The starting design is a nanobody that sits against a nitroreductase family deazaflavin-dependent oxidoreductase from Chloroflexota. The structures and binding outcomes here come from computation, and none has been measured.

Target sequence: MSRIPESVQFHLETDMVIDITTTGRRTGLPRRIEIWAHYMRGKIFIASRPGKRSWHSNMISNKNFMIHFKGTLPTNLPAIARPVFDKSEREEIFGIIRQETSFEERKNMVVNEWVEMGCLVEATLK

Starting nanobody: QVQLVESGGGLVQAGGSLRLSCAASGSLFGIGYIGWYRQAPGKERELVAAIAARSGYTYYADSVKGRFTISRDNAKNTVYLQMNSLKPEDTAVYYCAAEHRTSFDLYWGQGTQVTVSS

Here is the predicted structure of the unmutated complex.
Amino acid sequence: MSRIPESVQFHLETDMVIDITTTGRRTGLPRRIEIWAHYMRGKIFIASRPGKRSWHSNMISNKNFMIHFKGTLPTNLPAIARPVFDKSEREEIFGIIRQETSFEERKNMVVNEWVEMGCLVEATLK
Amino acid sequence: QVQLVESGGGLVQAGGSLRLSCAASGSLFGIGYIGWYRQAPGKERELVAAIAARSGYTYYADSVKGRFTISRDNAKNTVYLQMNSLKPEDTAVYYCAAEHRTSFDLYWGQGTQVTVSS
């Protein structure tokens, strides 16, 4: 039974700024970016506004990636991506994000647009 | 910009207790955690305890677990460090700090001296 390590629990907030390192779909090279994430309902979600995103394509091609928790007590952990495609599940998760986030841009999310065209991944720490 | 003012330091005998206060003023929007660091003469500043601003999750350094407790009074925007069973090794200047959750900038108080006599 896998659980989030204690050293990571300090970083887990409804709204987080993390880095992720994915494997480039075409190049196979590591690609590190900064991204917003959310800890909600005991799960880590990574989401982006409508549009195609390289990080999402990379995770579809290779579900293994690294999460980089930054700031005080920085921690780097391997993770497994589960891209979320089911419409009903996307409606639930984007709805929860808009309801609970304090990030202004996401408080103003038009949920239907994000459900149709947004990127959404659940991350599981290994 | 957040401003932090520490109080509650002083001289205490070993085995005694002190309670440090960190009053925060200004905007706490965007602060990820508030915590306590300490610095003894000739040593590097070390994180002692921290509390996550929204979740309330706490962190303690191993050297203080079971003896120190961090807590927050939201009505007063004040974070406390209750220090029990104090040892001479706890002697240091104690600093309150707040970390911005997106820039990771640290905002520091001026510090308060804690001296534990044997």

Numbering runs sequentially along each chain. The nanobody's Tyr33, Ala50, Tyr57 and Tyr59 gather around Phe10 on a target helix, while its Ser55 hydrogen-bonds to target Glu13. In CDR3, Glu99 and Phe104 meet the target loop running from Lys70 to Leu73. Each variant is made from the baseline, the best design so far, and compared with it.

Gain, loss or no change from Gly32Ser with Ala53Arg?

Prediction: Gain, and both replacements enter the baseline. In CDR1, Gly32 grazes target Glu13, whereas serine makes no steady contact. In CDR2, Arg53 brushes that glutamate, which alanine does not. A positive charge near an acid may help, but these faint contacts explain little, and neither replacement can be credited alone.

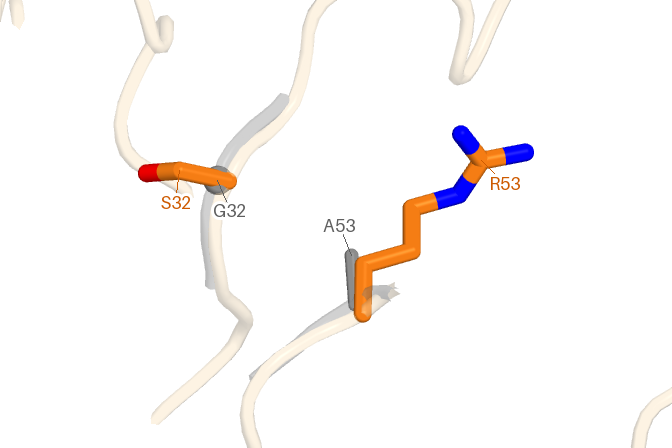
Gly32Ser and Ala53Arg, with old side chains gray and new ones orange; target residues, blue in the close-ups, are too distant to appear here. Each close-up shows one of several predicted models, with close polar atoms joined by dashes; the description keeps to bonds found in a majority of the models.

I'm deciding whether to order the Tyr57Trp, Arg101Asn variant. Is it expected to bind better or worse than the baseline?

Prediction: Much worse. Tyr57 in CDR2 lies against target Gln9 and Phe10, and Arg101 in CDR3 bonds to target Asp15 and Ser102. The variant finds no reliable placement, so added bulk and lost charge cannot be told apart as causes.

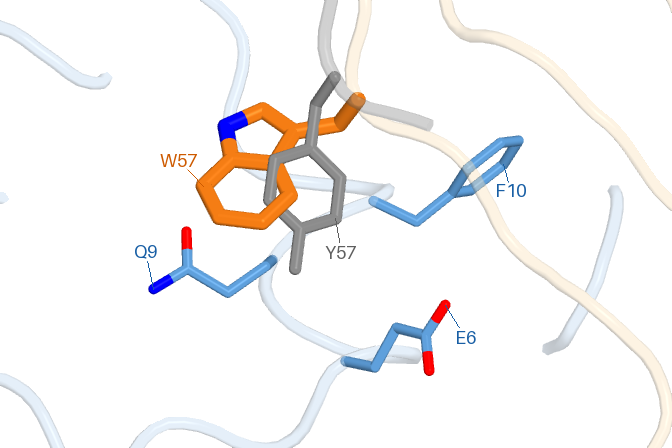
Tyr57Trp beside target Glu6, Gln9 and Phe10.

What is the impact of Glu99Arg on modelled binding strength?

Prediction: It increases, and Arg99 is kept. Both residues hydrogen-bond to target Thr72, but arginine gives up the contact with target Gly71. The nanobody shifts, bringing its Phe29 onto target Ser102 and its Ser32 onto target Thr14. Removing a negative charge may suit a site containing target Glu13 and Asp15.

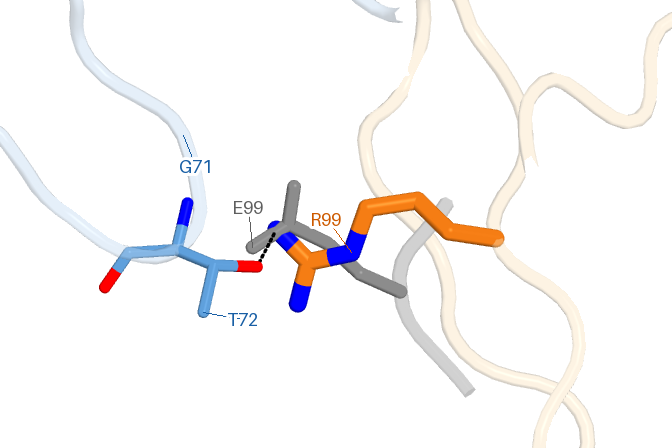
Glu99Arg with target Gly71 and Thr72.

Gain, loss or no change from Ser55Pro?

Prediction: A large loss. This CDR2 serine hydrogen-bonds to target Glu13, while proline makes no lasting contact and the nanobody docks differently. Proline lacks a hydrogen-bond donor and constrains the backbone, and either could be responsible.

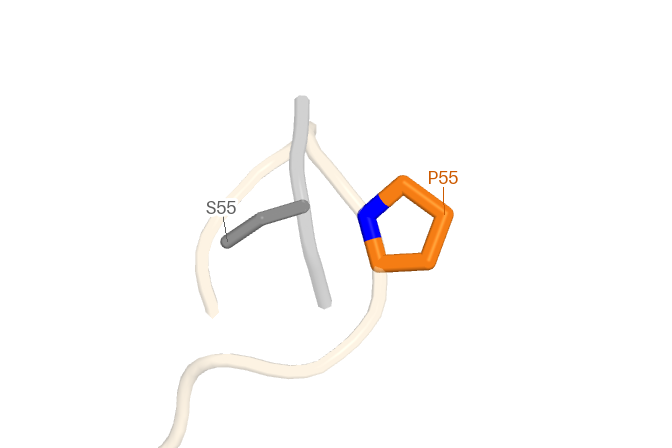
Ser55Pro, with the old binder laid onto the new pose and no target residue near enough to draw.

Before I order Tyr59Trp, should I expect better or worse binding?

Prediction: Worse. Tyr59 in CDR2 rests on target Glu6, Ser7, Phe10 and Leu73. Tryptophan keeps these contacts except for Ser7, suggesting that the larger ring fits less neatly between helix and loop.

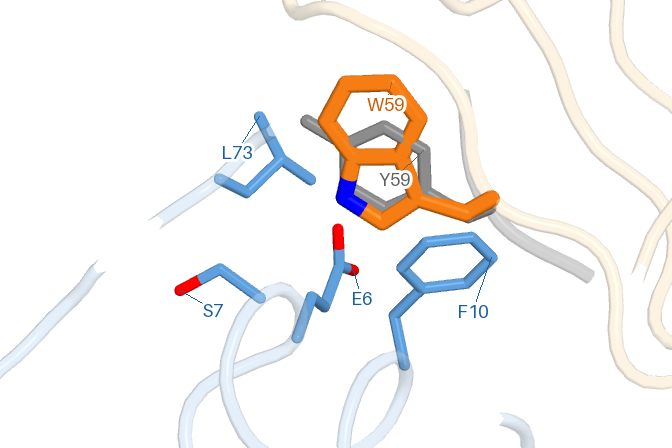
Tyr59Trp among target Glu6, Ser7, Phe10 and Leu73.

How does Tyr57Lys with Arg101Val affect computed binding strength?

Prediction: It falls sharply. In the baseline, Tyr57 covers target Gln9, Phe10 and Glu13, while Arg101 pairs backbones with target Met16 and forms a salt bridge with target Glu105. With the ring and the arginine both gone, no dependable pose emerges, and the blame cannot be divided.

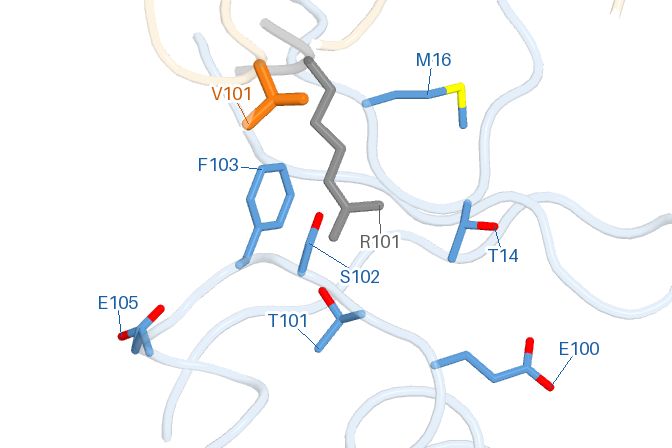
Arg101Val near target Met16, Ser102, Phe103 and Glu105.

Gain, loss or no change from Arg101Tyr?

Prediction: Essentially no change, so arginine stays. Tyrosine loses the backbone bond to target Met16 and the salt bridge to target Glu105, but lies against target Met16 and Phe103. Hydrophobic contact appears to compensate, so a charge seems optional here.

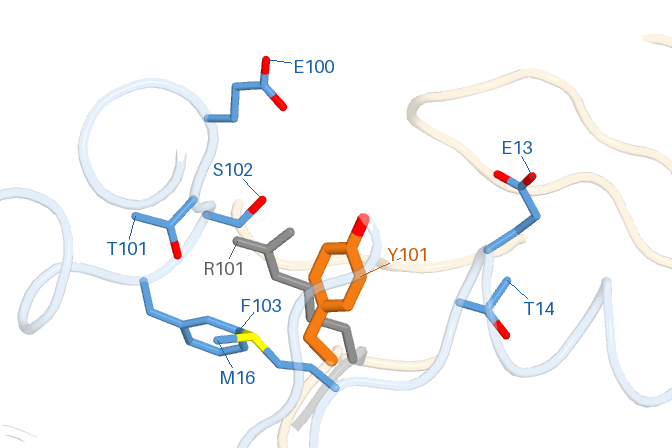
Arg101Tyr near target Met16 and Phe103.

I'm considering ordering Tyr57Ile. Is it likely to bind better or worse?

Prediction: Worse. Isoleucine touches the same target residues as tyrosine, Gln9, Phe10 and Glu13, but the nanobody's Ser55 loses its bond to Glu13. A broad ring may seat CDR2 on the helix better than a branched chain does.

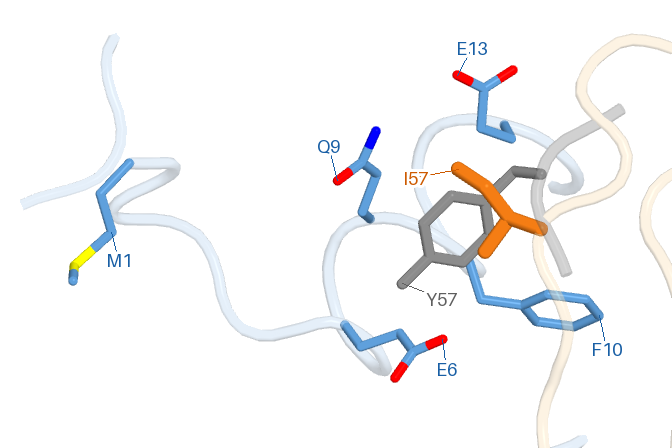
Tyr57Ile facing target Gln9, Phe10 and Glu13.

What do Ala50Met and Tyr57His together do to modelled binding strength?

Prediction: It decreases greatly. In CDR2, Met50 keeps alanine's contact with target Phe10 and adds target Leu73, while His57 touches the same helix residues as tyrosine. The contacts do not explain the drop. Crowding by methionine and histidine's smaller, more polar ring are both possible causes.

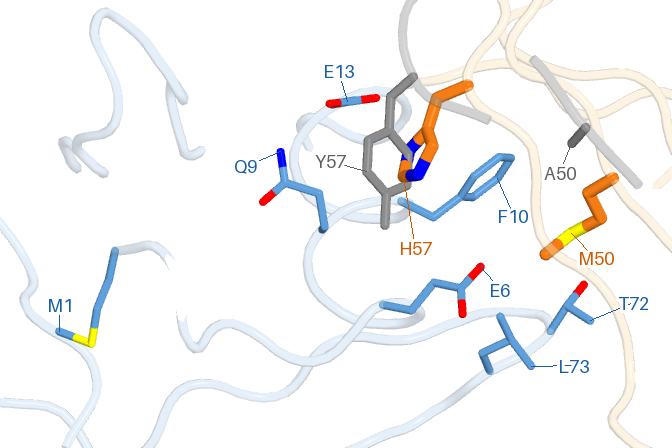
Ala50Met and Tyr57His around target Gln9, Phe10, Glu13 and Leu73.

Gain, loss or no change from Tyr59His?

Prediction: A large loss, with no trustworthy pose. Histidine is probably too small and polar to stand in for tyrosine against the hydrophobic target residues Phe10 and Leu73.

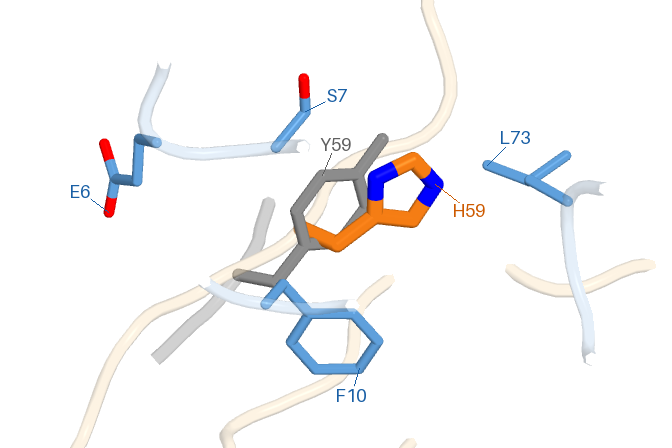
Tyr59His by target Glu6, Ser7, Phe10 and Leu73.

If I order Tyr59Arg, should I expect better or worse binding?

Prediction: Far worse. Arginine still reaches target Ser7, Phe10 and Leu73 and adds a hydrogen bond to target His11. However, it leaves target Glu6, which also loses its salt bridge to the nanobody's Lys65. A flexible, charged chain seems a poor substitute for the ring.

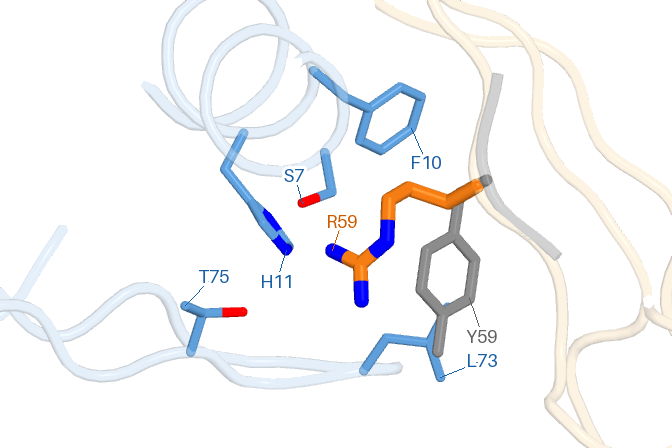
Tyr59Arg near target Ser7, Phe10, His11 and Leu73, with the old binder laid onto the new pose.

What is the effect of Phe29Ile with Arg99Phe on computed binding strength?

Prediction: It increases, and both are carried forward. Ile29 in CDR1 gives up the contact with target Ser102. Phe99 trades arginine's hydrogen bond to target Thr72 for packing on target Met16 and Gly71, and the nanobody's Tyr33 gains contact with Met16 and Thr72. Covering the methionine is a plausible benefit, though neither replacement is tested alone.

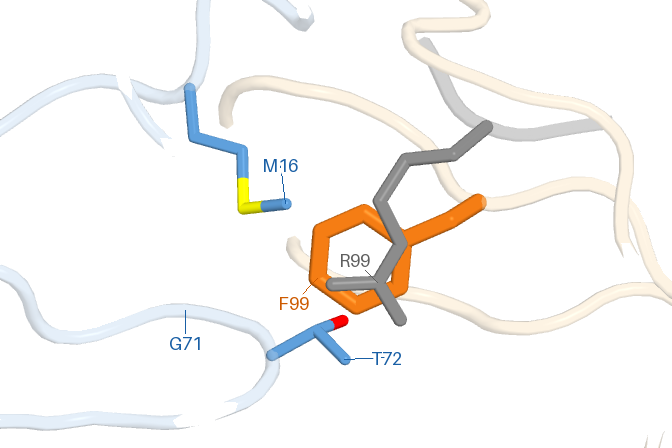
Arg99Phe with target Met16, Gly71 and Thr72.

Gain, loss or no change from Tyr57Ile with Tyr59Arg?

Prediction: Loss. Ile57 no longer touches target Phe10. Arg59 stays on Phe10 and bonds to the backbone of target Thr72, but leaves target Glu6. Each replacement also fares poorly alone on the earlier baseline, which suggests that both tyrosines matter.

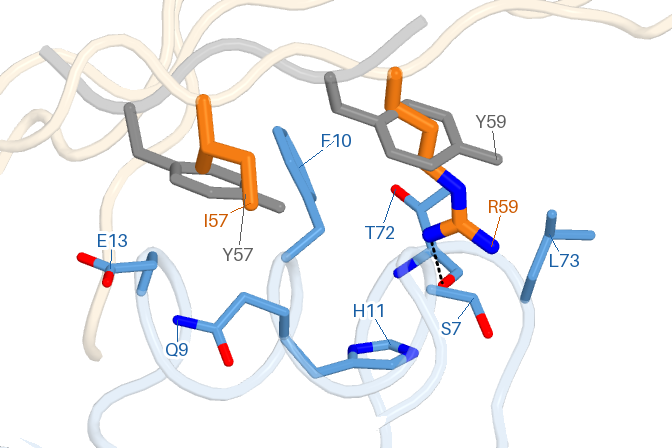
Tyr57Ile and Tyr59Arg near target Gln9, Phe10, Glu13, Thr72 and Leu73.

I'm weighing an order for Tyr59Thr. Is it expected to bind better or worse?

Prediction: Much worse. Threonine retains target Phe10 but loses target Glu6 and Leu73. It is probably too short to span helix and loop as tyrosine does.

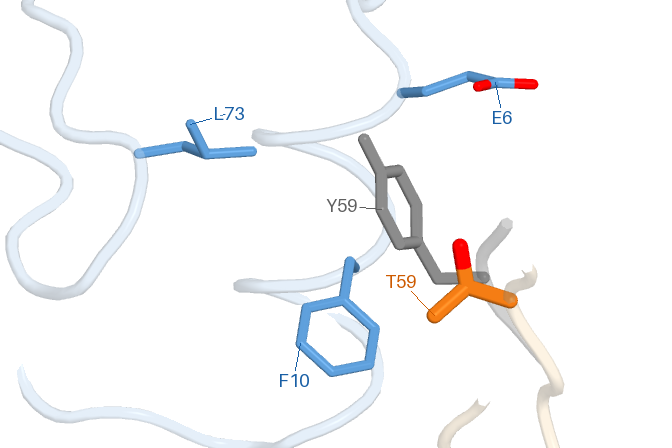
Tyr59Thr with target Glu6, Phe10 and Leu73.

How does Phe104Met affect modelled binding strength?

Prediction: It decreases. At this CDR3 position, both side chains touch target Val17, Lys70 and Gly71, so the contacts alone give no explanation. A rigid, flat ring may cover that patch better than flexible methionine.

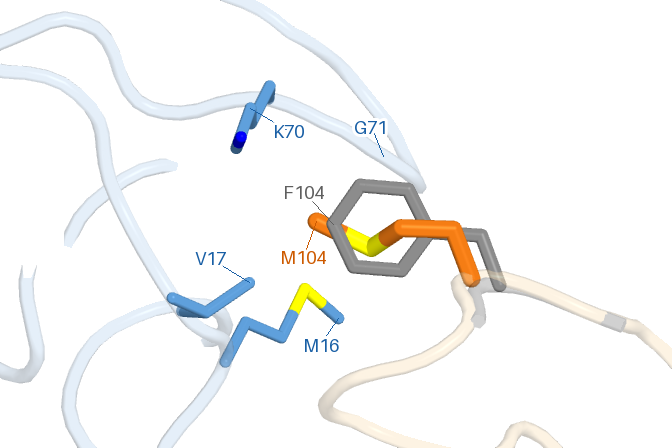
Phe104Met against target Val17, Lys70 and Gly71.

Gain, loss or no change from Ser32Gly?

Prediction: Gain, and the original glycine returns to the baseline. Serine presses on target Thr14, whereas glycine only skims target Glu13 and Thr14. No firm new contact accounts for the result, though glycine may give CDR1 more room or flexibility.

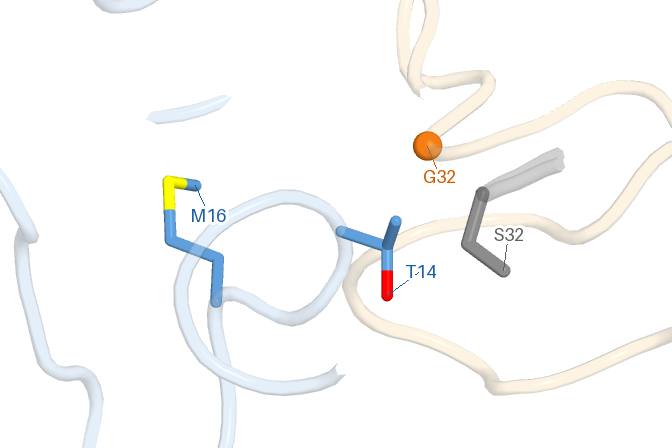
Ser32Gly near target Thr14 and Met16.

This last variant is the best overall. It differs from the start by Phe29Ile, Ala53Arg and Glu99Phe, has a confidently modelled interface, and is predicted to bind far better.

Final nanobody: QVQLVESGGGLVQAGGSLRLSCAASGSLIGIGYIGWYRQAPGKERELVAAIARRSGYTYYADSVKGRFTISRDNAKNTVYLQMNSLKPEDTAVYYCAAFHRTSFDLYWGQGTQVTVSS

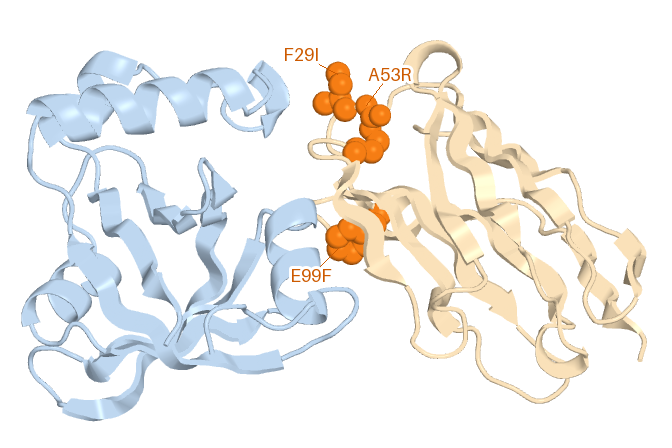
The final complex, with the target pale blue, the binder pale orange and side chains that differ from the start as orange spheres.

Against this target, the predictions favor aromatic rings around its Phe10, supplied by the nanobody's Tyr33, Tyr57 and Tyr59, with a small Ala50 alongside. Tyr59 is especially particular, as larger, smaller and charged substitutes all lose ground. The models also favor Ser55 as a hydrogen-bond donor to target Glu13, and Phe104 over target Val17, Lys70 and Gly71.

Near target Asp15 and Met16, the best design has phenylalanine at binder position 99, while position 101 accepts arginine or tyrosine. Glycine is preferred at binder position 32 in this setting. Arg53 and Ile29 arrive in improved variants, but their own contributions remain uncertain. The predictions argue against glutamate at 99, proline at 55, methionine at 104 and giving up either tyrosine at 57 or 59, even when the substitute touches the same target residues.